Antibody Fv variants against the putative sulfur carrier protein AF_0552

The target is AF_0552, a putative sulfur carrier protein from Archaeoglobus. Its site combines a loop rich in charged residues, a neighboring hydrophobic patch and a short helix. All structures and binding outcomes described here are computed predictions, and none comes from an experiment.

Target sequence: MAIKVRLPASINQGDLEIDAEKLTVNQLIALLSQITGKDLEKILKRDGELSPFISIFVNGRNVRYAEGLETEVRSGDEVSIVPTVAGG

Starting Fv: VH: EVQLVQSGAEVKKPGESLKISCKGSGYTFTNSLIGWVRQMPGKGLEWMGYIYVRSSRTRYSEKFKVQVTISADKSISTAYLQWSSLKASDTAMYYCARADLGDPNGGPYDVWGQGTLVTVSS VL: DIVMTQTPLSLSVTPGQPASISCRSSQSLVSELGITALHWYLQKPGQSPQLLIYEVSNRFSGVPDRFSGSGSGTDFTLKISRVEAEDVGVYYCMQENESPETFGQGTKVEIK

Binder residues are marked HC for the heavy chain or LC for the light chain, and unmarked residues belong to the target. Numbering runs sequentially along each chain, without an antibody numbering scheme.

In the starting model, CDR-H2 faces the acidic loop residues D47 and E49, while the CDR-L3 backbone hydrogen bonds to R46. CDR-L1 covers the hydrophobic patch of I11, I43, F53 and I54. CDR-H3 lies against P52 and the helix carrying R64 and Y65. Each variant is built on the best design so far and compared with it.

HC Y52N with HC S55D is computed to be strongly unfavorable. In the starting design, HC Y52 rests on D47 and E49 and hydrogen bonds to D47 and the R46 backbone, while HC S55 hydrogen bonds to E49. The variant has no reliable pose, so its contacts are unknown. Asparagine probably gives up the ring's packing, and aspartate would put a negative charge beside E49.

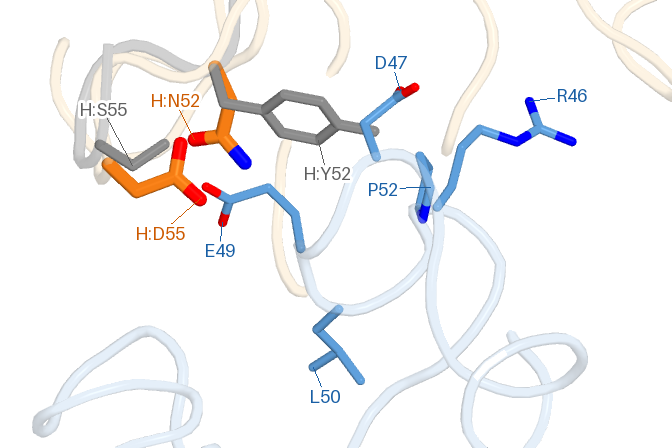
HC Y52N and HC S55D are laid onto the earlier pose near R46, D47 and E49, with old side chains gray, new ones orange and target residues blue. These views use one predicted model apiece and draw its polar contacts as dashes; the text goes by what most predictions agree on, which may be fewer bonds.

The single swap HC N31V is computed to be favorable. Asparagine at this CDR-H1 position only grazes R64 and Y65, whereas valine packs against both. A small nonpolar side chain likely suits the tyrosine ring and the aliphatic stretch of the arginine. This variant becomes the best design so far.

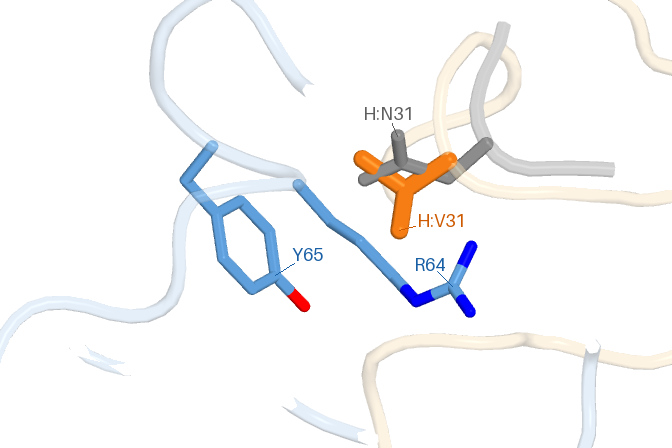
HC N31V is shown with target R64 and Y65.

For HC Y52H with HC L101I, the computed effect is strongly unfavorable, and no dependable complex emerges. Before the swaps, HC L101 in CDR-H3 packs against P52 and R64, and its backbone hydrogen bonds to R64. Isoleucine branches closer to the backbone and may fit poorly there, while histidine offers the acidic loop a smaller ring. Either swap could be responsible.

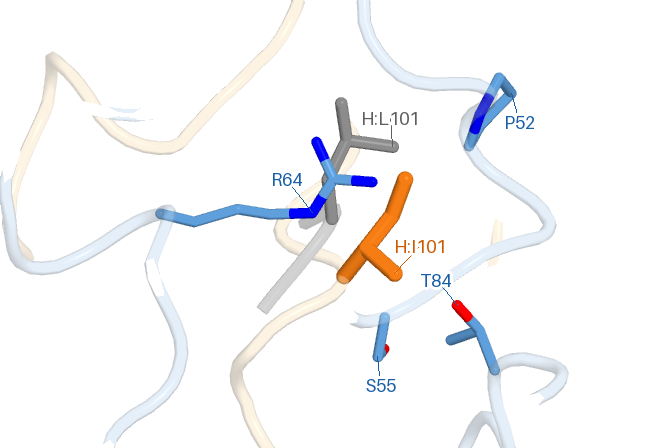
HC L101I is shown near target P52 and R64.

Combining HC Y52F and HC R54G is also computed to be highly unfavorable. Phenylalanine lacks the hydroxyl that tyrosine can offer D47 and the R46 backbone. Glycine removes the CDR-H2 side chain that hydrogen bonds to the R64 backbone. Lost polar anchors are a plausible cause, though the variant cannot be placed with confidence.

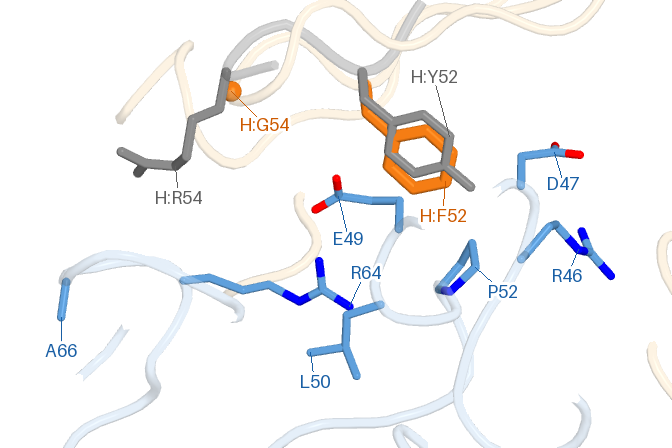
HC Y52F and HC R54G appear with target R46, D47, E49 and R64.

HC D103N with LC E32A is computed to be about neutral, and neither is carried forward. HC D103 in CDR-H3 only brushes Y65, and asparagine makes no lasting contact. In CDR-L1, alanine rests on I43 as the glutamate does. Neither negative charge appears essential.

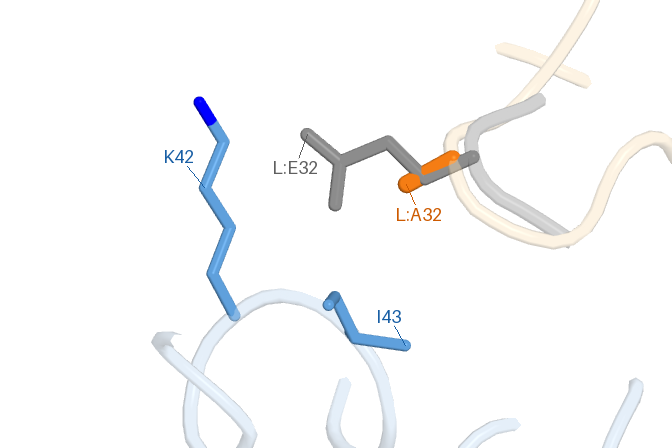
LC E32A is shown beside target K42 and I43.

The pair HC V31G and LC E96M is computed to be very unfavorable. Glycine removes the side chain that packs against R64 and Y65. LC E96 in CDR-L3 lies against F53 and bonds to R46 through its backbone, but the pose is too uncertain to show whether methionine does the same. The cost cannot be divided between the swaps.

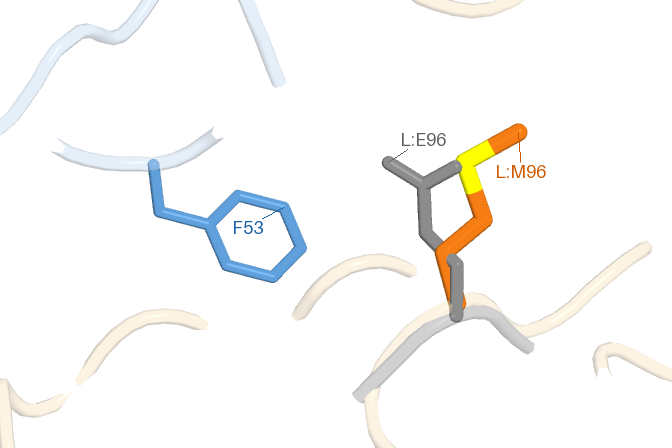
LC E96M is shown with target F53.

At the same positions, HC V31H with LC E96Q is computed to be unfavorable. Histidine keeps the packing on Y65 but loses that on R64, while glutamine retains the glutamate's contacts with F53 and R46. Elsewhere, CDR-L1 gains packing on P8 and P83, HC R57 bonds to the D47 backbone, and LC Y54 leaves A86. The lost packing may outweigh these gains.

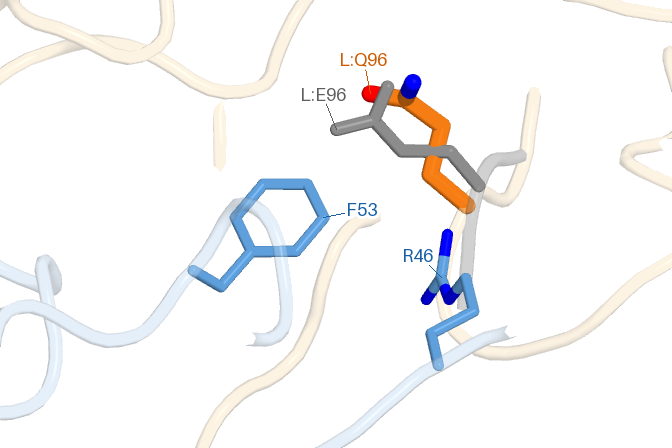
LC E96Q is shown with target R46 and F53.

When HC L101D accompanies LC E32K, the result is computed to be strongly unfavorable, with no trustworthy pose. Aspartate might seem a good partner for R64, but it lacks the nonpolar surface that leucine lays against that residue and P52. Lysine reverses the charge next to I43 and may contribute too.

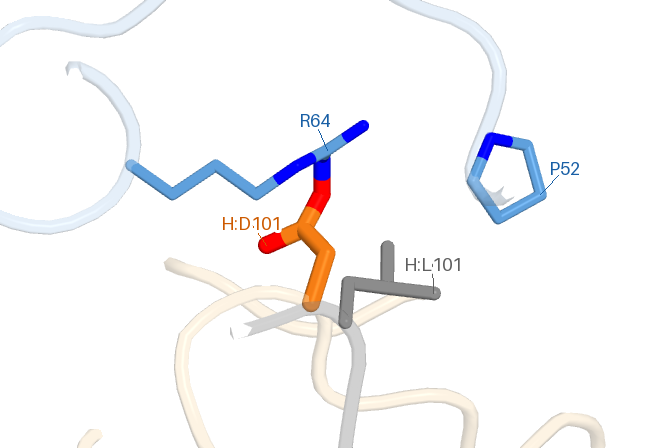
HC L101D appears beside target P52 and R64.

HC S55G with LC L33E is computed to be highly unfavorable. Glycine cannot make the serine's side-chain hydrogen bond to E49, and glutamate brings a charge to where LC L33 packs against I43 and I54. Burying a carboxylate among isoleucines is usually costly, although there is no reliable model of this variant to check.

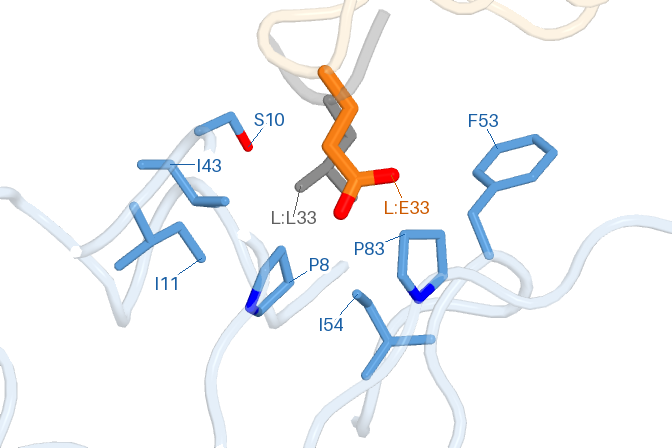
LC L33E is laid onto the earlier pose among target I11, I43, F53 and I54.

Two CDR-H3 swaps, HC G102R and HC G107R, are together computed to be strongly unfavorable. The glycines make only light contact, HC G102 with N62, R64 and Y65, and HC G107 with A86. The variant finds no convincing placement. Arginines may crowd the interface, repel R64 or disturb a loop shape that depends on glycine.

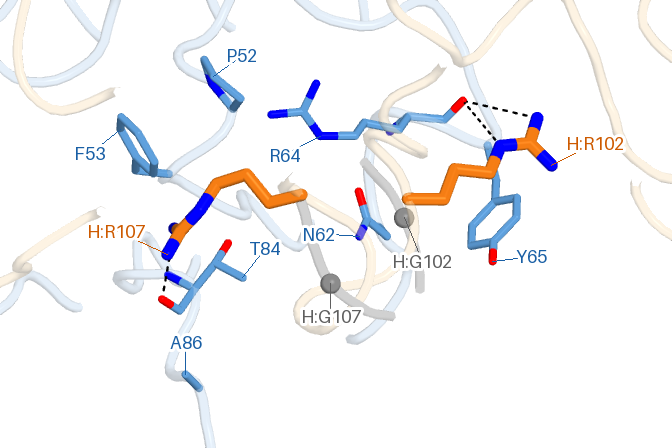
HC G102R and HC G107R are shown near target N62, R64, Y65 and A86.

The computed outcome of HC R54V with HC G102D is likewise very unfavorable, and the pose is unresolved. Valine cannot replace the arginine's hydrogen bond to the R64 backbone. Aspartate could complement R64 in charge, but there may be little room for a side chain at HC position 102.

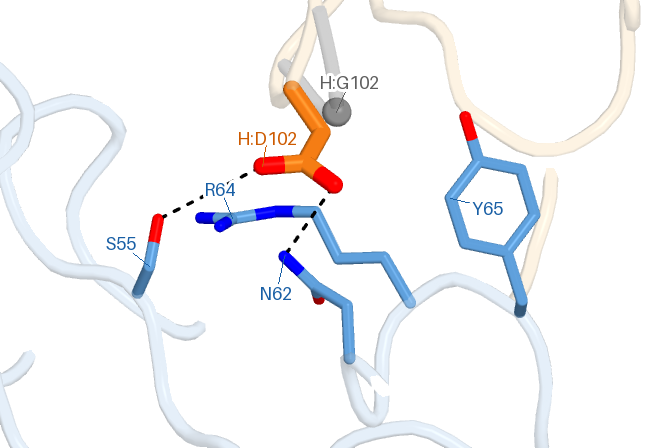
HC G102D is shown with target N62, R64 and Y65.

HC Y52W with LC E96Q is computed to be strongly favorable. Tryptophan gives up the bond to the R46 backbone, but still hydrogen bonds to D47 and extends the packing from D47 and E49 to R46 and P52. Glutamine keeps the contacts with F53 and R46. HC L33 now meets P52, HC R57 gains packing and a hydrogen bond at D47, and LC Y54 loses A86. The indole plausibly helps by combining a broad face with a hydrogen bond donor, though its share is not isolated. Both swaps enter the best design so far.

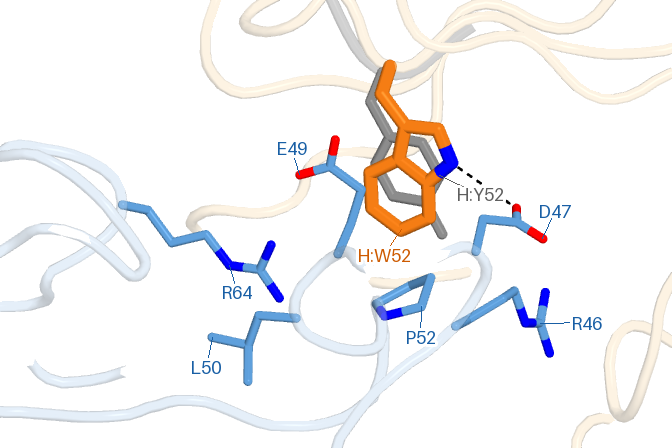
HC Y52W appears with target R46, D47, E49 and P52.

On its own, HC L101V is computed to be strongly unfavorable. Valine retains the packing on P52 and R64 and the backbone bond to R64, while HC R57 stops packing against D47. These contacts do not explain so large a drop. Leucine's longer reach or lack of beta branching may matter, which would also fit the isoleucine variant.

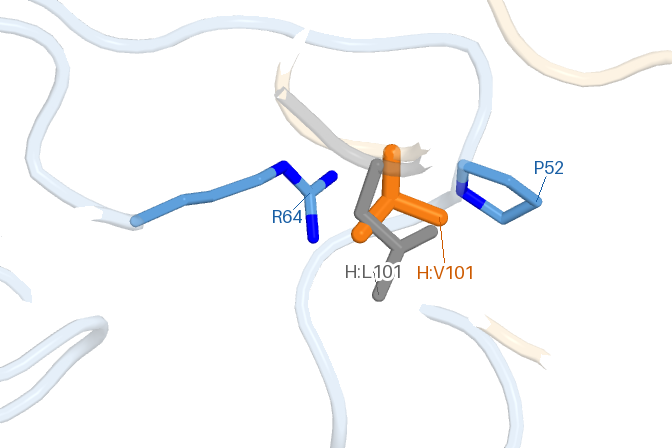
HC L101V is shown with target P52 and R64.

Pairing HC R54W with LC L33V is computed to be unfavorable. Tryptophan loses the hydrogen bond to the R64 backbone and only skims E67. Valine stays on I11 and I54 but trades I43 for P83. Either the missing bond or the shorter side chain in the hydrophobic patch could account for the decline.

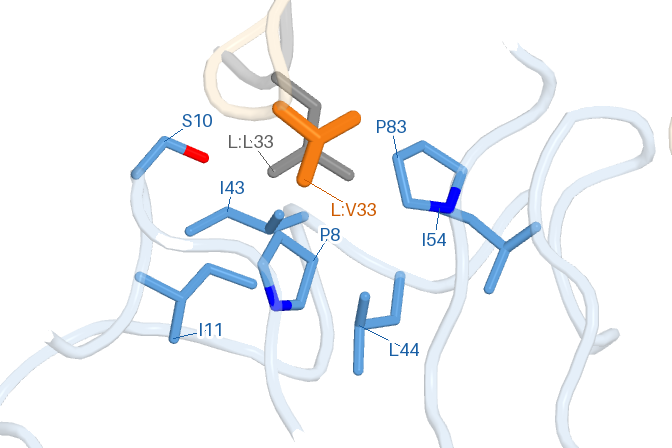
LC L33V is shown among target I11, I43, I54 and P83.

HC S55H with the reversion LC Q96E is computed to be very unfavorable. Histidine keeps the hydrogen bond to E49 and adds packing there, and glutamate makes the same contacts as glutamine. The losses lie elsewhere: HC L33 on P52, HC R57 packing on D47, and the backbone bond from HC G102 to N62. The added bulk or the restored charge may shift how the Fv sits.

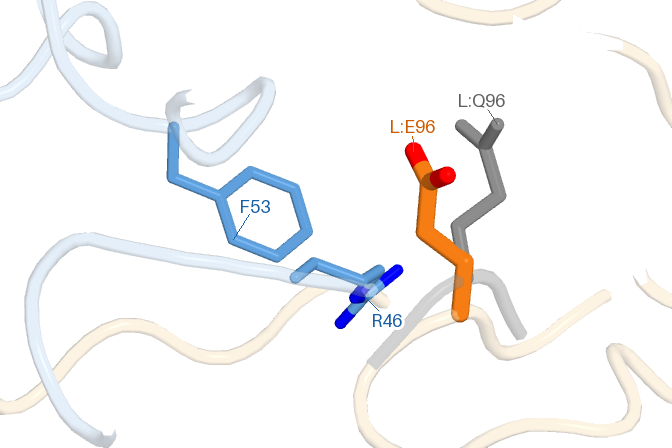
LC Q96E appears with target R46 and F53.

For HC R57Y with LC L33E, the computed result is highly unfavorable and no credible pose remains. HC R57 forms a salt bridge with E49 and hydrogen bonds to the backbone of D47 and G48, a network that neutral tyrosine is unlikely to reproduce. Glutamate again replaces a leucine that sits among I11, I43 and I54.

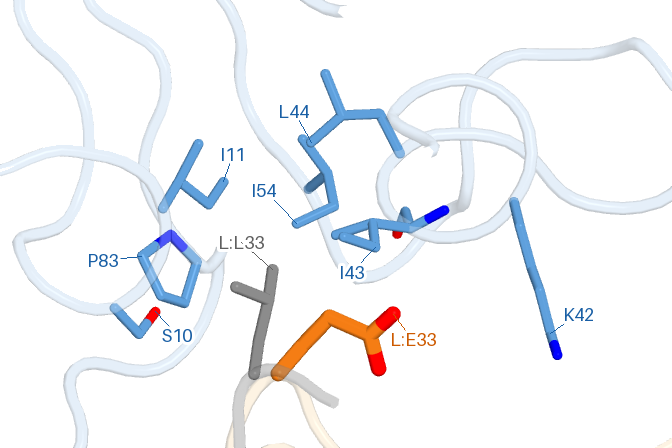
LC L33E is shown near target I11, I43 and I54.

HC G102F with LC S57Y is computed to be strongly unfavorable. Phenylalanine packs against R64 and Y65, and LC Y54 regains A86. However, the backbone bonds from HC G102 to N62 and from HC L101 to R64 disappear, as does the packing of HC L33 on P52 and HC R57 on D47. LC position 57 in CDR-L2 has no stable contact before or after, so a displaced CDR-H3 is a plausible but unproven cause.

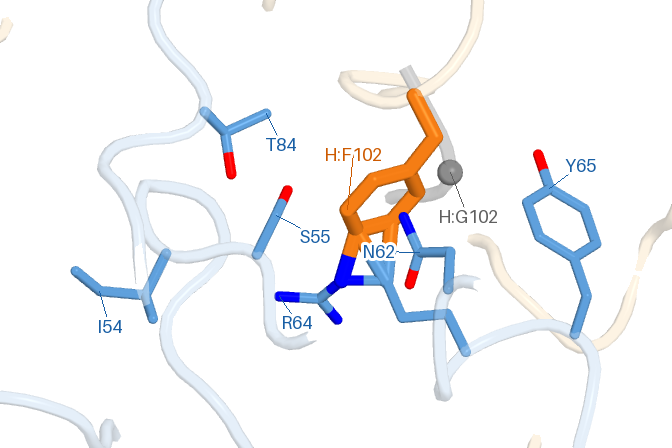
HC G102F is shown with target N62, R64 and Y65.

Together, HC P108Q and LC N97S are computed to be favorable, and both are kept. The CDR-H3 proline has no consistent contact, and glutamine just reaches F53. Serine in CDR-L3 preserves the asparagine's backbone bond to R46, while LC L33 gains packing on P8. These small changes do not clearly explain the gain, which may reflect how the loops settle.

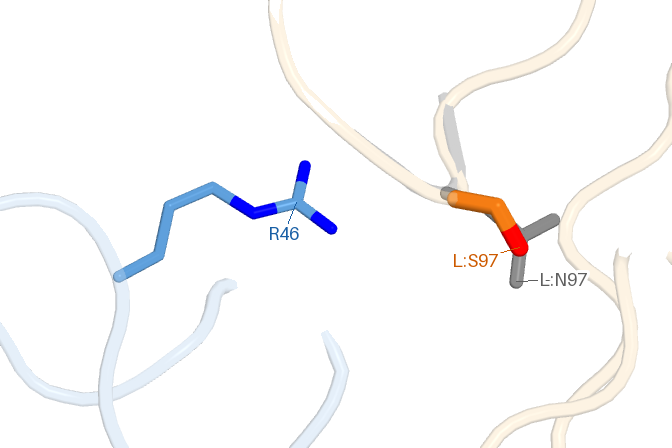
LC N97S is shown beside target R46.

The best design overall carries HC N31V, HC Y52W, HC P108Q, LC E96Q and LC N97S. Its binding is computed to be far more favorable than that of the start, and its interface is predicted with confidence.

Final Fv: VH: EVQLVQSGAEVKKPGESLKISCKGSGYTFTVSLIGWVRQMPGKGLEWMGYIWVRSSRTRYSEKFKVQVTISADKSISTAYLQWSSLKASDTAMYYCARADLGDPNGGQYDVWGQGTLVTVSS VL: DIVMTQTPLSLSVTPGQPASISCRSSQSLVSELGITALHWYLQKPGQSPQLLIYEVSNRFSGVPDRFSGSGSGTDFTLKISRVEAEDVGVYYCMQQSESPETFGQGTKVEIK

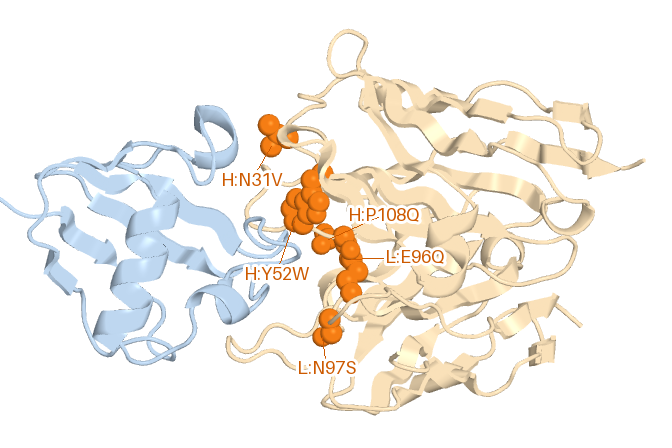
The whole final complex shows the target in pale blue, the binder in pale orange and the side chains that differ from the start as orange spheres.

Against this target, the predictions favor hydrogen bond donors and positive charge around D47 and E49, supplied by HC Y50, HC S55, HC R57 and HC R59, along with a large aromatic donor at HC W52. Near P52, R64 and Y65, they favor nonpolar packing from HC V31 and HC L101, the two positions tested by single swaps, with HC R54 reaching the target backbone and HC G102 staying small. The hydrophobic patch suits LC L33, supported by LC I35 and LC A37 on F53. R46 is held by backbone bonds from the neutral LC Q96 and LC S97 and by a salt bridge from LC E101.

The predictions argue most directly against shortening HC L101 to valine. On the less certain evidence of paired swaps, they also disfavor smaller residues at HC position 52, a side chain in place of HC G102, removal of HC R54 or HC R57, and acidic residues beside E49 or in place of HC L101 or LC L33.